The target was a UspA domain-containing protein.

Target sequence: MTRHLLVPVDGSPLSKRALEFAFEEFDAVAIVAFHVLDPTDPGYSSPTDVTVKTEPPRGSDEWHERATEEEERIFDDARELASDYGGEFEAETAVGAPAREIVDYADENEIDHIVMGSHGRTGTTRLLLGSVAEMVVRRSPVSVTVVRD

Starting minibinder sequence: EFNLKLGEPIIVETKRGEIILSFEDDDGEKRYIVHLLNKKGLDIVSVFKDKEEAWEFFLKLVKR

In silico complex, binder last:
């Protein structure tokens, strides 16, 4: 059925549940844990610049340093989770709009199925699906599983 | 071969939860949906473009 899974990860609880579901329910040959660095995401802005009252420039050295630290934490958490299942994954990162990068990666690689959470790390509980998940489901070249709560 | 009709889902209750296979036609774009409502509160929605892939996935979930 499936050979290669793409599992977007961003450190959110639902992204971790998606990775767990992938290990539990798919007989995957390979899993790619995929993180998208979104340069428009204010969550990478430094909180130490509160005295300036302006947002740090997106794409700045400070932004990249924070993004790299978050990426490392996200993949470290994912590796710990994978070890609980005796599983492995390949870590991949892209820069850009999350939904677009997820769809493009699946289209350009040998991905058979996307397994993702319904909300990212800034998600809301009022939507059935977050905007990223909804766009991926609509645009994906392959089958998509969305984990909701 | 099975015939899945709009508005007539196939529903199977299992020890892990309710598993639903359904069909949608969104402006000519046909989608086959496998929905698992896990008793632990986990809600899974799998969307397939291929009927046979959806059927195989549905059966796999039912058998586990």
């Amino acid at each position: 059925m499936t050979r290669h899974l793409l599992v977007p990860v961003d450190g959110s609880p639902l992204s971790k549940r998606a990775l767990e579901f992938a290990f539990e329910e798919f007989d995957a040959v390979a899993i790619v844990a995929f993180h998208v660095l979104d340069p428009t995401d204010p969550g990478y802005s430094s909180p130490t610049d509160v005295t300036v009252k302006t947002e740090p420039p997106r794409g700045s050295d400070e932004w990249h340093e924070r993004a790299t630290e978050e990426e490392e934490r996200i993949f470290d958490d994912a590796r710990e989770l994978a070890s609980d299942y005796g599983g492995e994954f390949e870590a991949e990162t892209a820069v850009g709009a999350p939904a677009r990068e997820i769809v493009d990666y699946a289209d350009e690689n040998e991905i058979d199925h996307i397994v993702m959470g319904s909300h990212g790390r800034t998600g809301t509980t009022r939507l059935l699906l977050g905007s990223v998940a909804e766009m991926v489901v609509r645009r994906s070249p392959v089958s998509v599983t969305v984990v909701r709560d | 071969e099975f015939n899945l009709k709009l508005g007539e889902p196939i529903i199977v209750e299992t020890k892990r939860g309710e598993i639903i296979l359904s069909f949608e036609d969104d402006d000519g774009e046909k989608r086959y949906i496998v929905h698992l409502l896990n008793k632990k509160g986990l809600d899974i929605v799998s969307v397939f473009k291929d009927k046979e892939e959806a059927w195989e996935f549905f059966l796999k979930l039912v058998k586990r």

All structures and outcomes were computed, and none was measured experimentally.

## Mutant 1

With isoleucine in place of the binder's Phe57 and histidine in place of its Arg64, binding was predicted to weaken. The smaller Ile57 kept target Met1 but lost Phe26, while His64 gave up salt bridges to target Glu25 and Asp27 and hydrogen bonds to the nearby backbone. The starting design remained the parent.

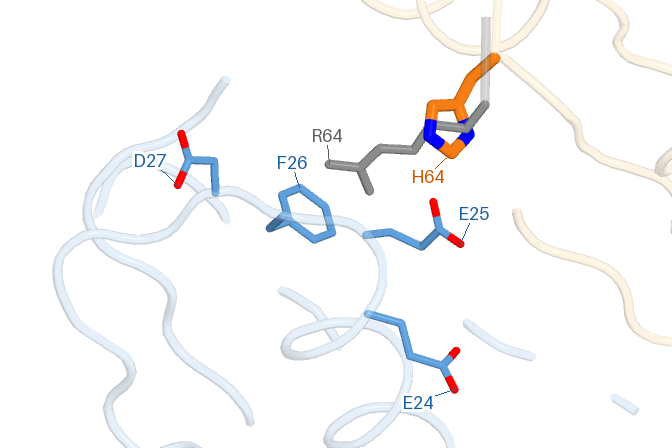
Histidine (orange) in place of Arg64 (gray), with target Glu24, Glu25, Phe26 and Asp27 (blue). Only one of the repeated predictions is pictured each time, with dashes for its possible hydrogen bonds; some don't hold up in repeat predictions, and the text doesn't count them.

## Mutant 2

Tryptophan in place of Leu42 and arginine in place of Phe48 lowered predicted affinity. In the parent's fourth strand, Leu42 rested against target Val147, and Phe48 against target His113 and Ser143. The mutant could not be placed reliably, so its contacts were unknown.

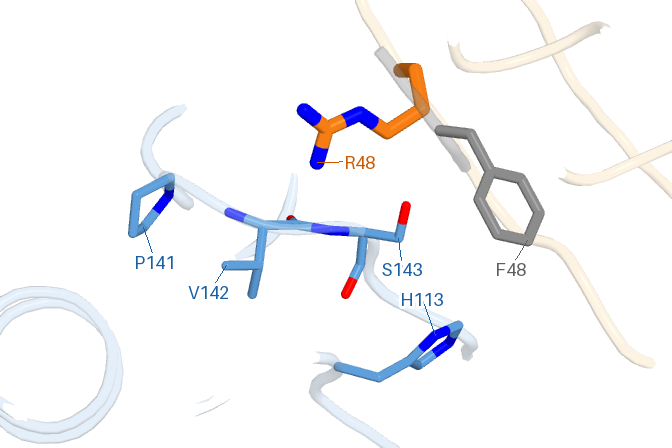
Arginine in place of Phe48, with target His113 and Ser143.

## Mutant 3

Methionine in place of Ile44 and lysine in place of Ser46 made the modelled binding far looser. Ile44 had packed against target Phe21 and Val147, and Ser46 had hydrogen-bonded to target Thr145. Longer side chains may have fitted poorly here, although no dependable structure emerged.

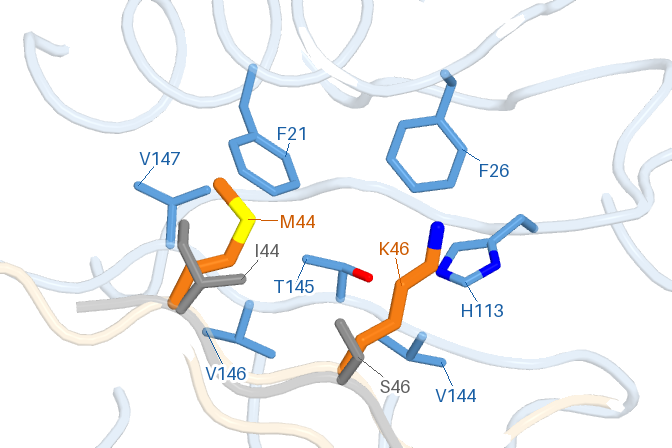
Methionine and lysine in place of Ile44 and Ser46, overlaid on the parent's pose, with target Phe21, Thr145 and Val147.

## Mutant 4

For glutamate in place of Arg16 and isoleucine in place of Val45, computed affinity was about level. Ile45 preserved valine's backbone bond to target Val146 and packing against Arg148. The salt bridge from Arg16 to target Glu25 disappeared, suggesting that it was dispensable or its loss was offset. Neither change was kept.

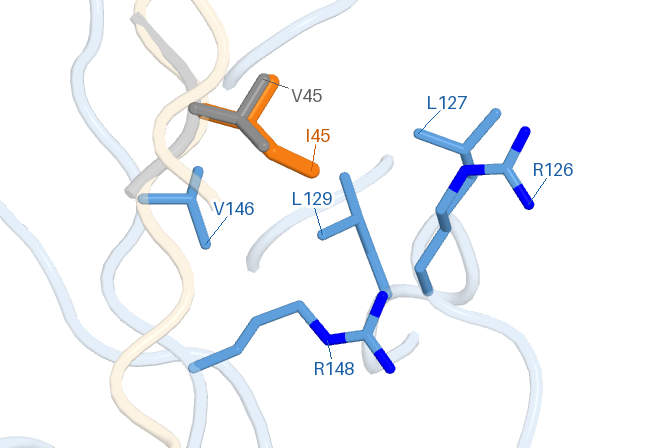
Isoleucine in place of Val45, with target Val146 and Arg148.

## Mutant 5

Once histidine stood in place of Glu53 and glutamine in place of Glu56, expected affinity was essentially unchanged. The binder's helix lost a hydrogen bond to target Ser143 and a glancing contact with Met1, apparently at little cost. The parent was retained.

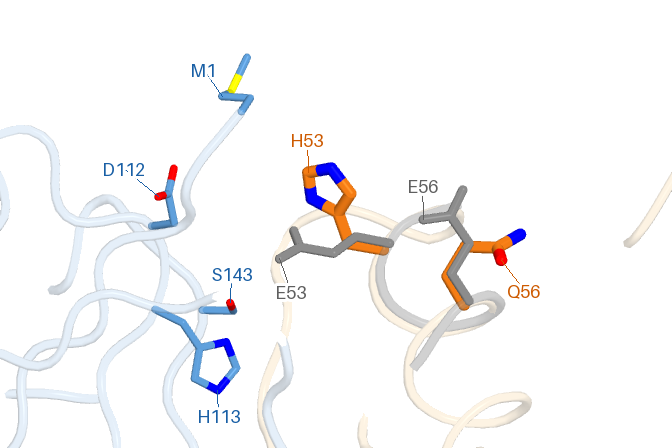
Histidine and glutamine in place of Glu53 and Glu56, with target Met1 and Ser143.

## Mutant 6

With arginine in place of both Leu42 and Asp43, binding was predicted to weaken. Arg42 traded target Val147 for Asp149 and lay near target Arg17. Arg43 kept the backbone bond to target Arg148, but like charges replaced the salt bridge. Repulsion at either position plausibly contributed.

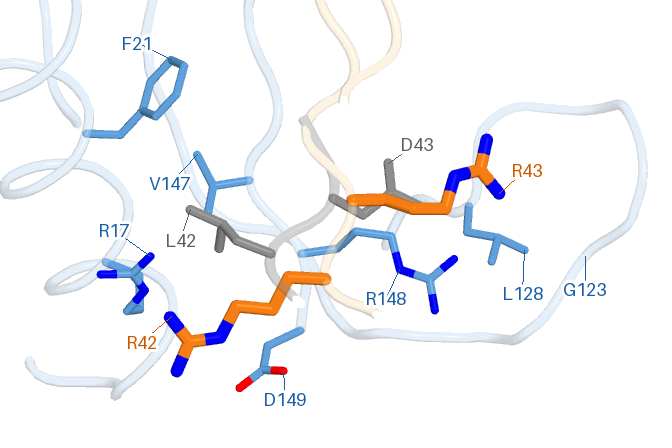
Arginines in place of Leu42 and Asp43, with target Arg17, Arg148 and Asp149.

## Mutant 7

Phenylalanine in place of His35 and leucine in place of Asp43 reduced computed affinity. His35 had only grazed target Arg148, whereas Asp43 had formed a salt bridge with it that leucine could not supply. The mutant's position on the target was uncertain.

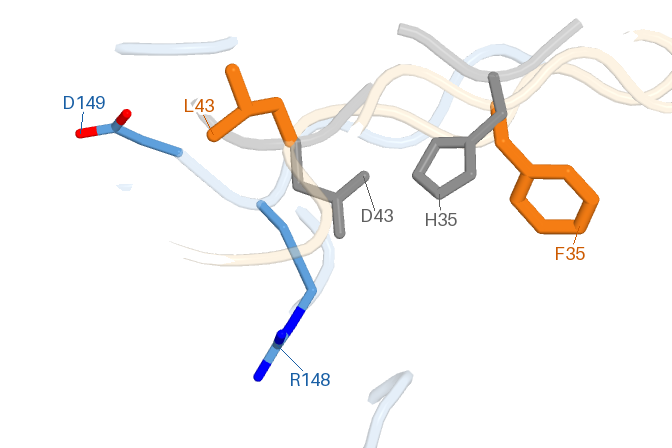
Phenylalanine and leucine in place of His35 and Asp43, with target Arg148 and Asp149.

## Mutant 8

Threonine in place of both Val47 and Lys49 gave a far looser predicted binder. Val47 had packed against target Val137 and paired with the Val144 backbone, while Lys49 had bonded to the backbone of target Ser140. A hydroxyl may have suited the nonpolar contact poorly, but no reliable pose was available to check.

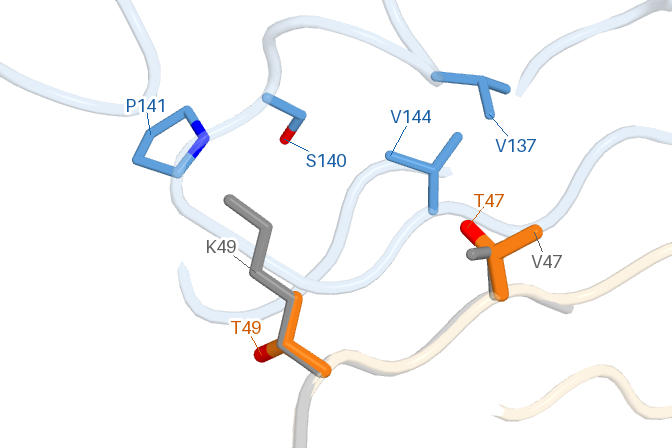
Threonines in place of Val47 and Lys49, with target Val137, Ser140 and Val144.

## Mutant 9

For phenylalanine in place of Glu53 and leucine in place of Glu56, computed affinity was down. Neither hydrophobic side chain maintained the contacts with target Ser143 and Met1. Mutant 5 had tolerated those losses, so they did not explain the decline.

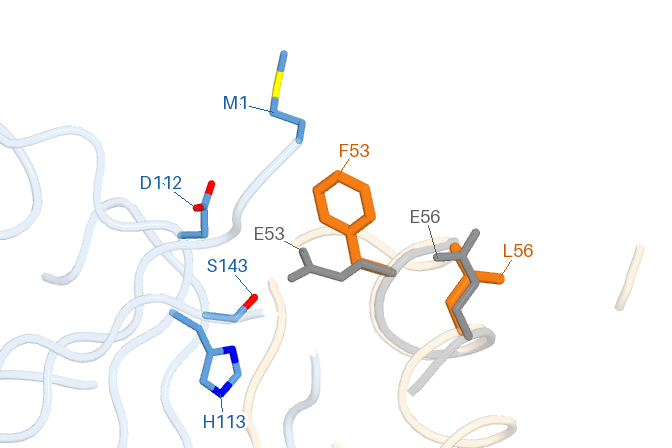
Phenylalanine and leucine in place of Glu53 and Glu56, with target Met1 and Ser143.

## Mutant 10

Once aspartate stood in place of Glu53 and alanine in place of Phe57, expected affinity was lower. The shortened side chains no longer reached target Ser143, Met1 or Phe26. The binder shifted, bringing its Glu24 against target Arg126 and Leu127 while its fourth strand lost packing against target His113 and Thr145.

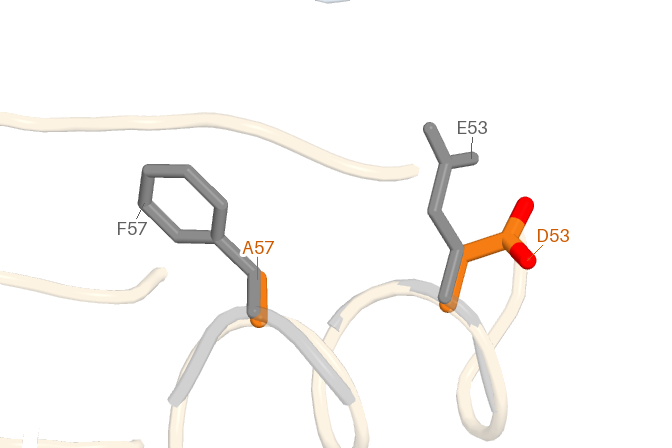
Aspartate and alanine in place of Glu53 and Phe57, with the parent overlaid on the new pose.

## Mutant 11

With leucine in place of Asp26 and isoleucine in place of Val45, binding was predicted to strengthen. Leu26 brushed target Val137, where aspartate had made no lasting contact, and binder Asp27 gained a salt bridge to target Arg138. Ile45 kept the backbone bond to target Val146. Since mutant 4 also carried Ile45, Leu26 may have mattered more, though neither was tested alone. This mutant became the parent.

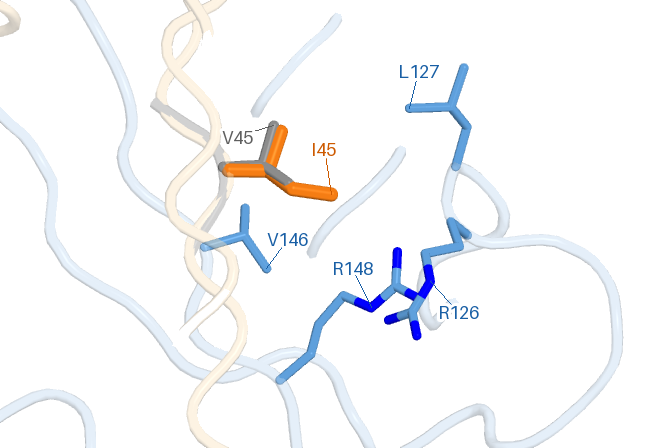
Isoleucine in place of Val45, with target Leu127, Val146 and Arg148.

## Mutant 12

Valine in place of Glu53 and leucine in place of Phe57 sharply lowered predicted affinity. In this parent, Glu53 engaged target Arg3 and Ser143, and Phe57 lay against target Phe21 and Phe26. Neither replacement held a contact, so the helix lost both polar and aromatic interactions.

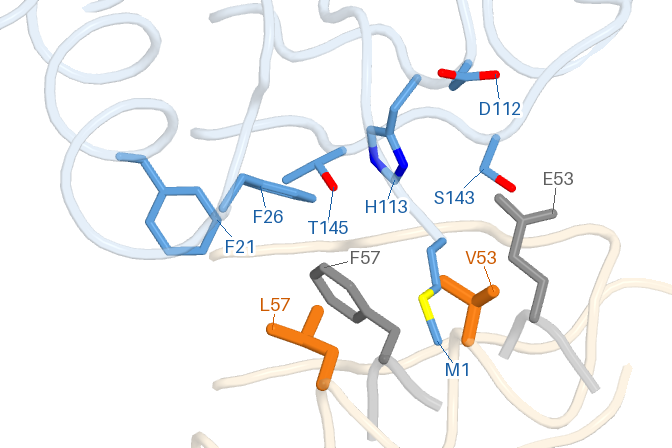
Valine and leucine in place of Glu53 and Phe57, with target Phe21, Phe26 and Ser143.

## Mutant 13

Aspartate in place of Leu37 and phenylalanine in place of Ser46 made the modelled binding looser. Position 37 made no lasting contact either way. Phe46 reached target Phe21 but gave up the hydrogen bond to Thr145. Binder Phe48 and Lys49 also lost contacts, suggesting that the ring disturbed the strand's fit.

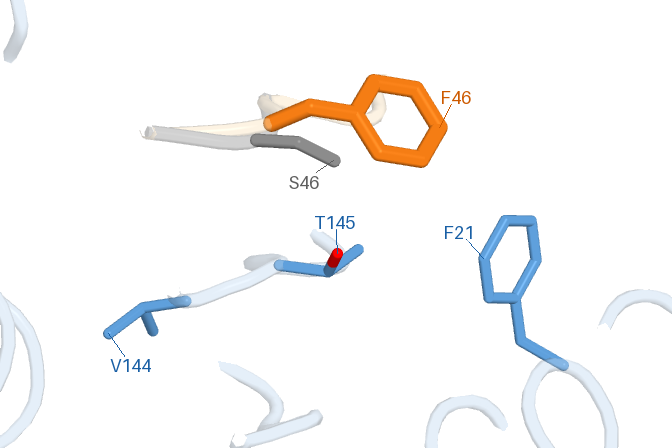
Phenylalanine in place of Ser46, with target Phe21 and Thr145.

## Mutant 14

For tyrosine in place of binder Asp27 and threonine in place of Asn38, computed affinity was up. Tyr27 exchanged the salt bridge to target Arg138 for packing along that helix at Glu134, Val137 and Arg138. Position 38 stayed out of contact, so the ring's broad surface was the likelier cause, though not isolated. Both changes were carried forward.

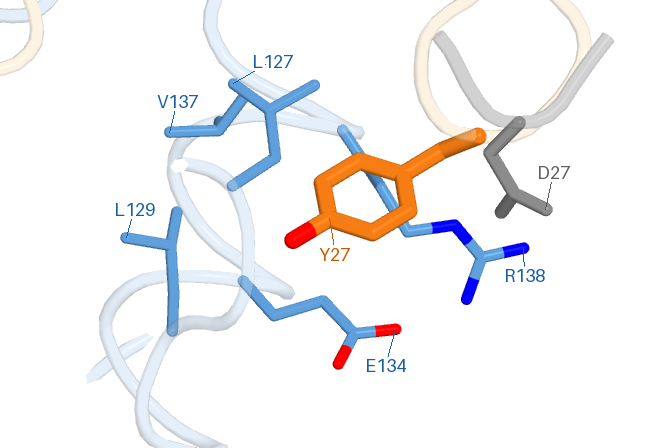
Tyrosine in place of Asp27, with target Glu134, Val137 and Arg138.

## Mutant 15

With phenylalanine in place of Ile45 and proline in place of Arg64, binding was predicted to weaken. Phe45 retained the backbone bond but lost packing against target Leu127 and Arg148. Pro64, short and uncharged, lost the hydrogen bond to target Glu24 and the salt bridge to Glu25.

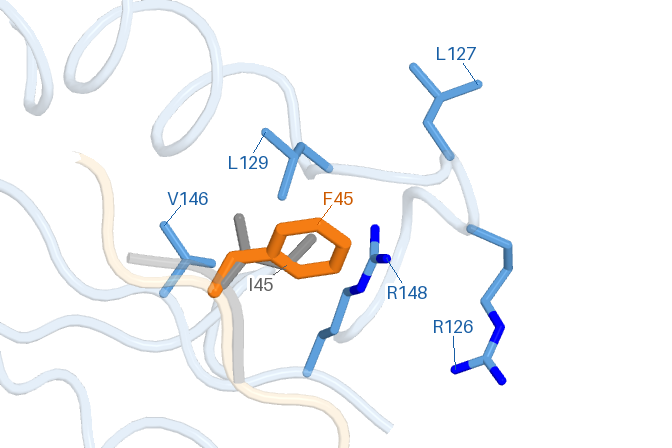
Phenylalanine in place of Ile45, with target Leu127, Val146 and Arg148.

## Mutant 16

Aspartate in place of Tyr27 and glutamine in place of His35 greatly reduced predicted affinity. Asp27 recovered its salt bridge to target Arg138 at the expense of the ring's packing, and Gln35 lost histidine's contact with target Arg126. Binder Leu42 and Asp43 also lost side-chain contacts, which may have deepened the decline.

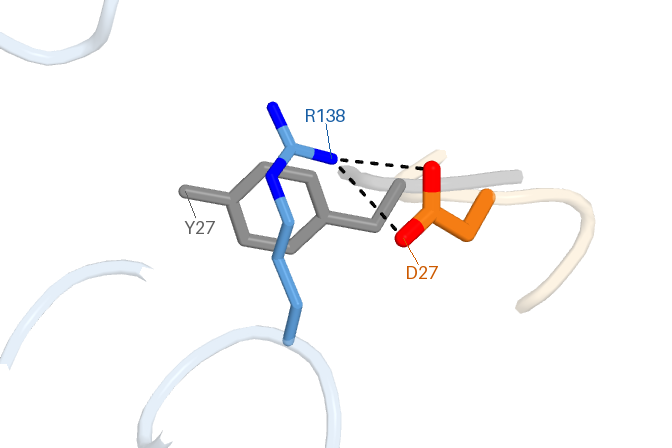
Aspartate in place of Tyr27, with target Arg138 and the parent overlaid on the new pose.

## Mutant 17

Arginine in place of His35 and phenylalanine in place of Leu36 gave a tighter predicted binder. From the third strand, Phe36 reached target Phe21, which leucine had not. Arg35 left target Arg126 and sat near the like-charged Arg148, so the aromatic packing may have outweighed some repulsion. This mutant became the parent.

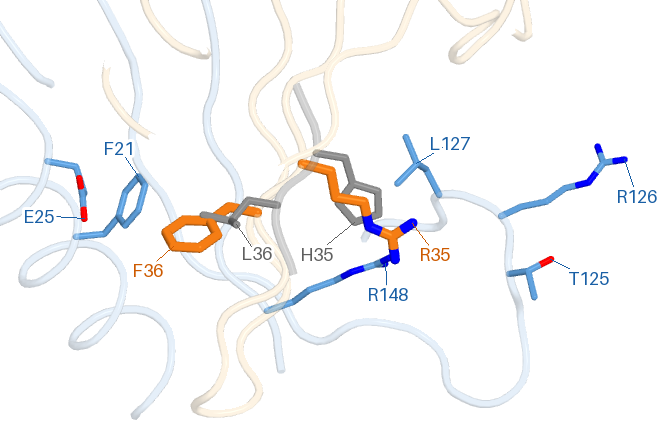
Arginine and phenylalanine in place of His35 and Leu36, with target Phe21, Arg126 and Arg148.

## Mutant 18

Arginine in place of Asp25 and aspartate in place of Lys40 left modelled binding neither appreciably tighter nor looser. Neither position engaged the target steadily before or after its charge was reversed, although binder Leu61 gained contact with target Phe21. The parent was retained.

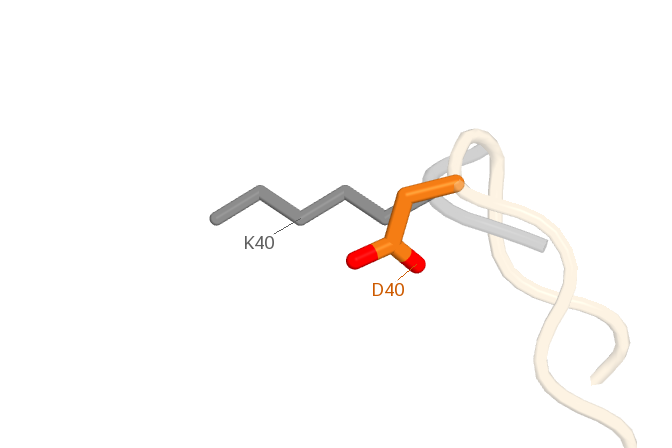
Aspartate in place of Lys40.

## Mutant 19

For aspartate in place of both Glu13 and Lys40, computed affinity was roughly flat. Position 13 remained out of contact. This time Asp40 formed a salt bridge with target Arg17, but its absence in mutant 18 suggested a marginal interaction. Neither change was kept.

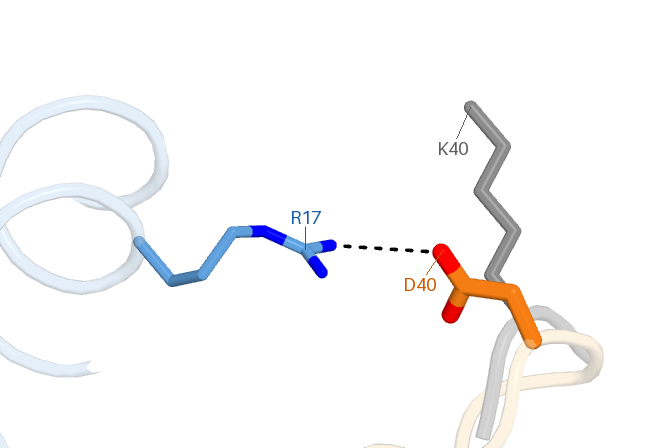
Aspartate in place of Lys40, with target Arg17.

## Final design

Mutant 17 was the best design, with far better predicted binding than the start and a confidently modelled interface. It carried Leu26, Tyr27, Arg35, Phe36, Thr38 and Ile45.

Final sequence: EFNLKLGEPIIVETKRGEIILSFEDLYGEKRYIVRFLTKKGLDIISVFKDKEEAWEFFLKLVKR

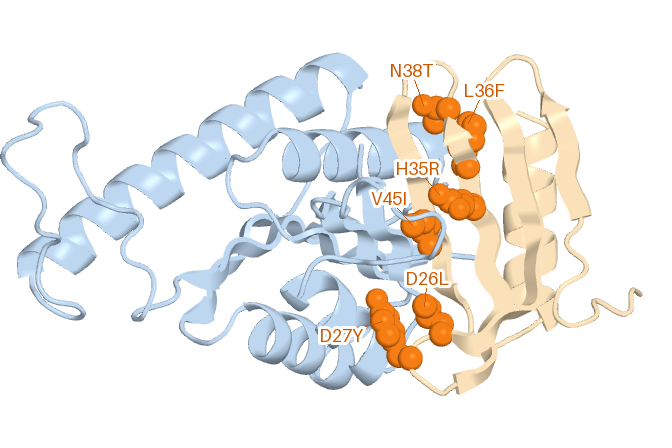
The final complex, with the target pale blue, the binder pale orange and the changed side chains as orange spheres.

The predictions favored a binder strand paired through its backbone with target Val144, Val146 and Arg148. Along it, they favored aliphatic side chains at 42, 44, 45 and 47, phenylalanine at 48, an acid at 43 for target Arg148, and a small hydrogen-bonding residue at 46 for target Thr145. Around it, they favored aromatic rings at 27, against the target helix bearing Val137, and at 36 and 57, against target Phe21, with arginine at 64 facing target Glu25.

Because changes came in pairs, these preferences were inferred. Predicted affinity fell in mutants that removed the acid at 43 or the arginine at 64, shrank the ring at 27 or 57, enlarged 46, or put polar groups at 42, 47 or 48.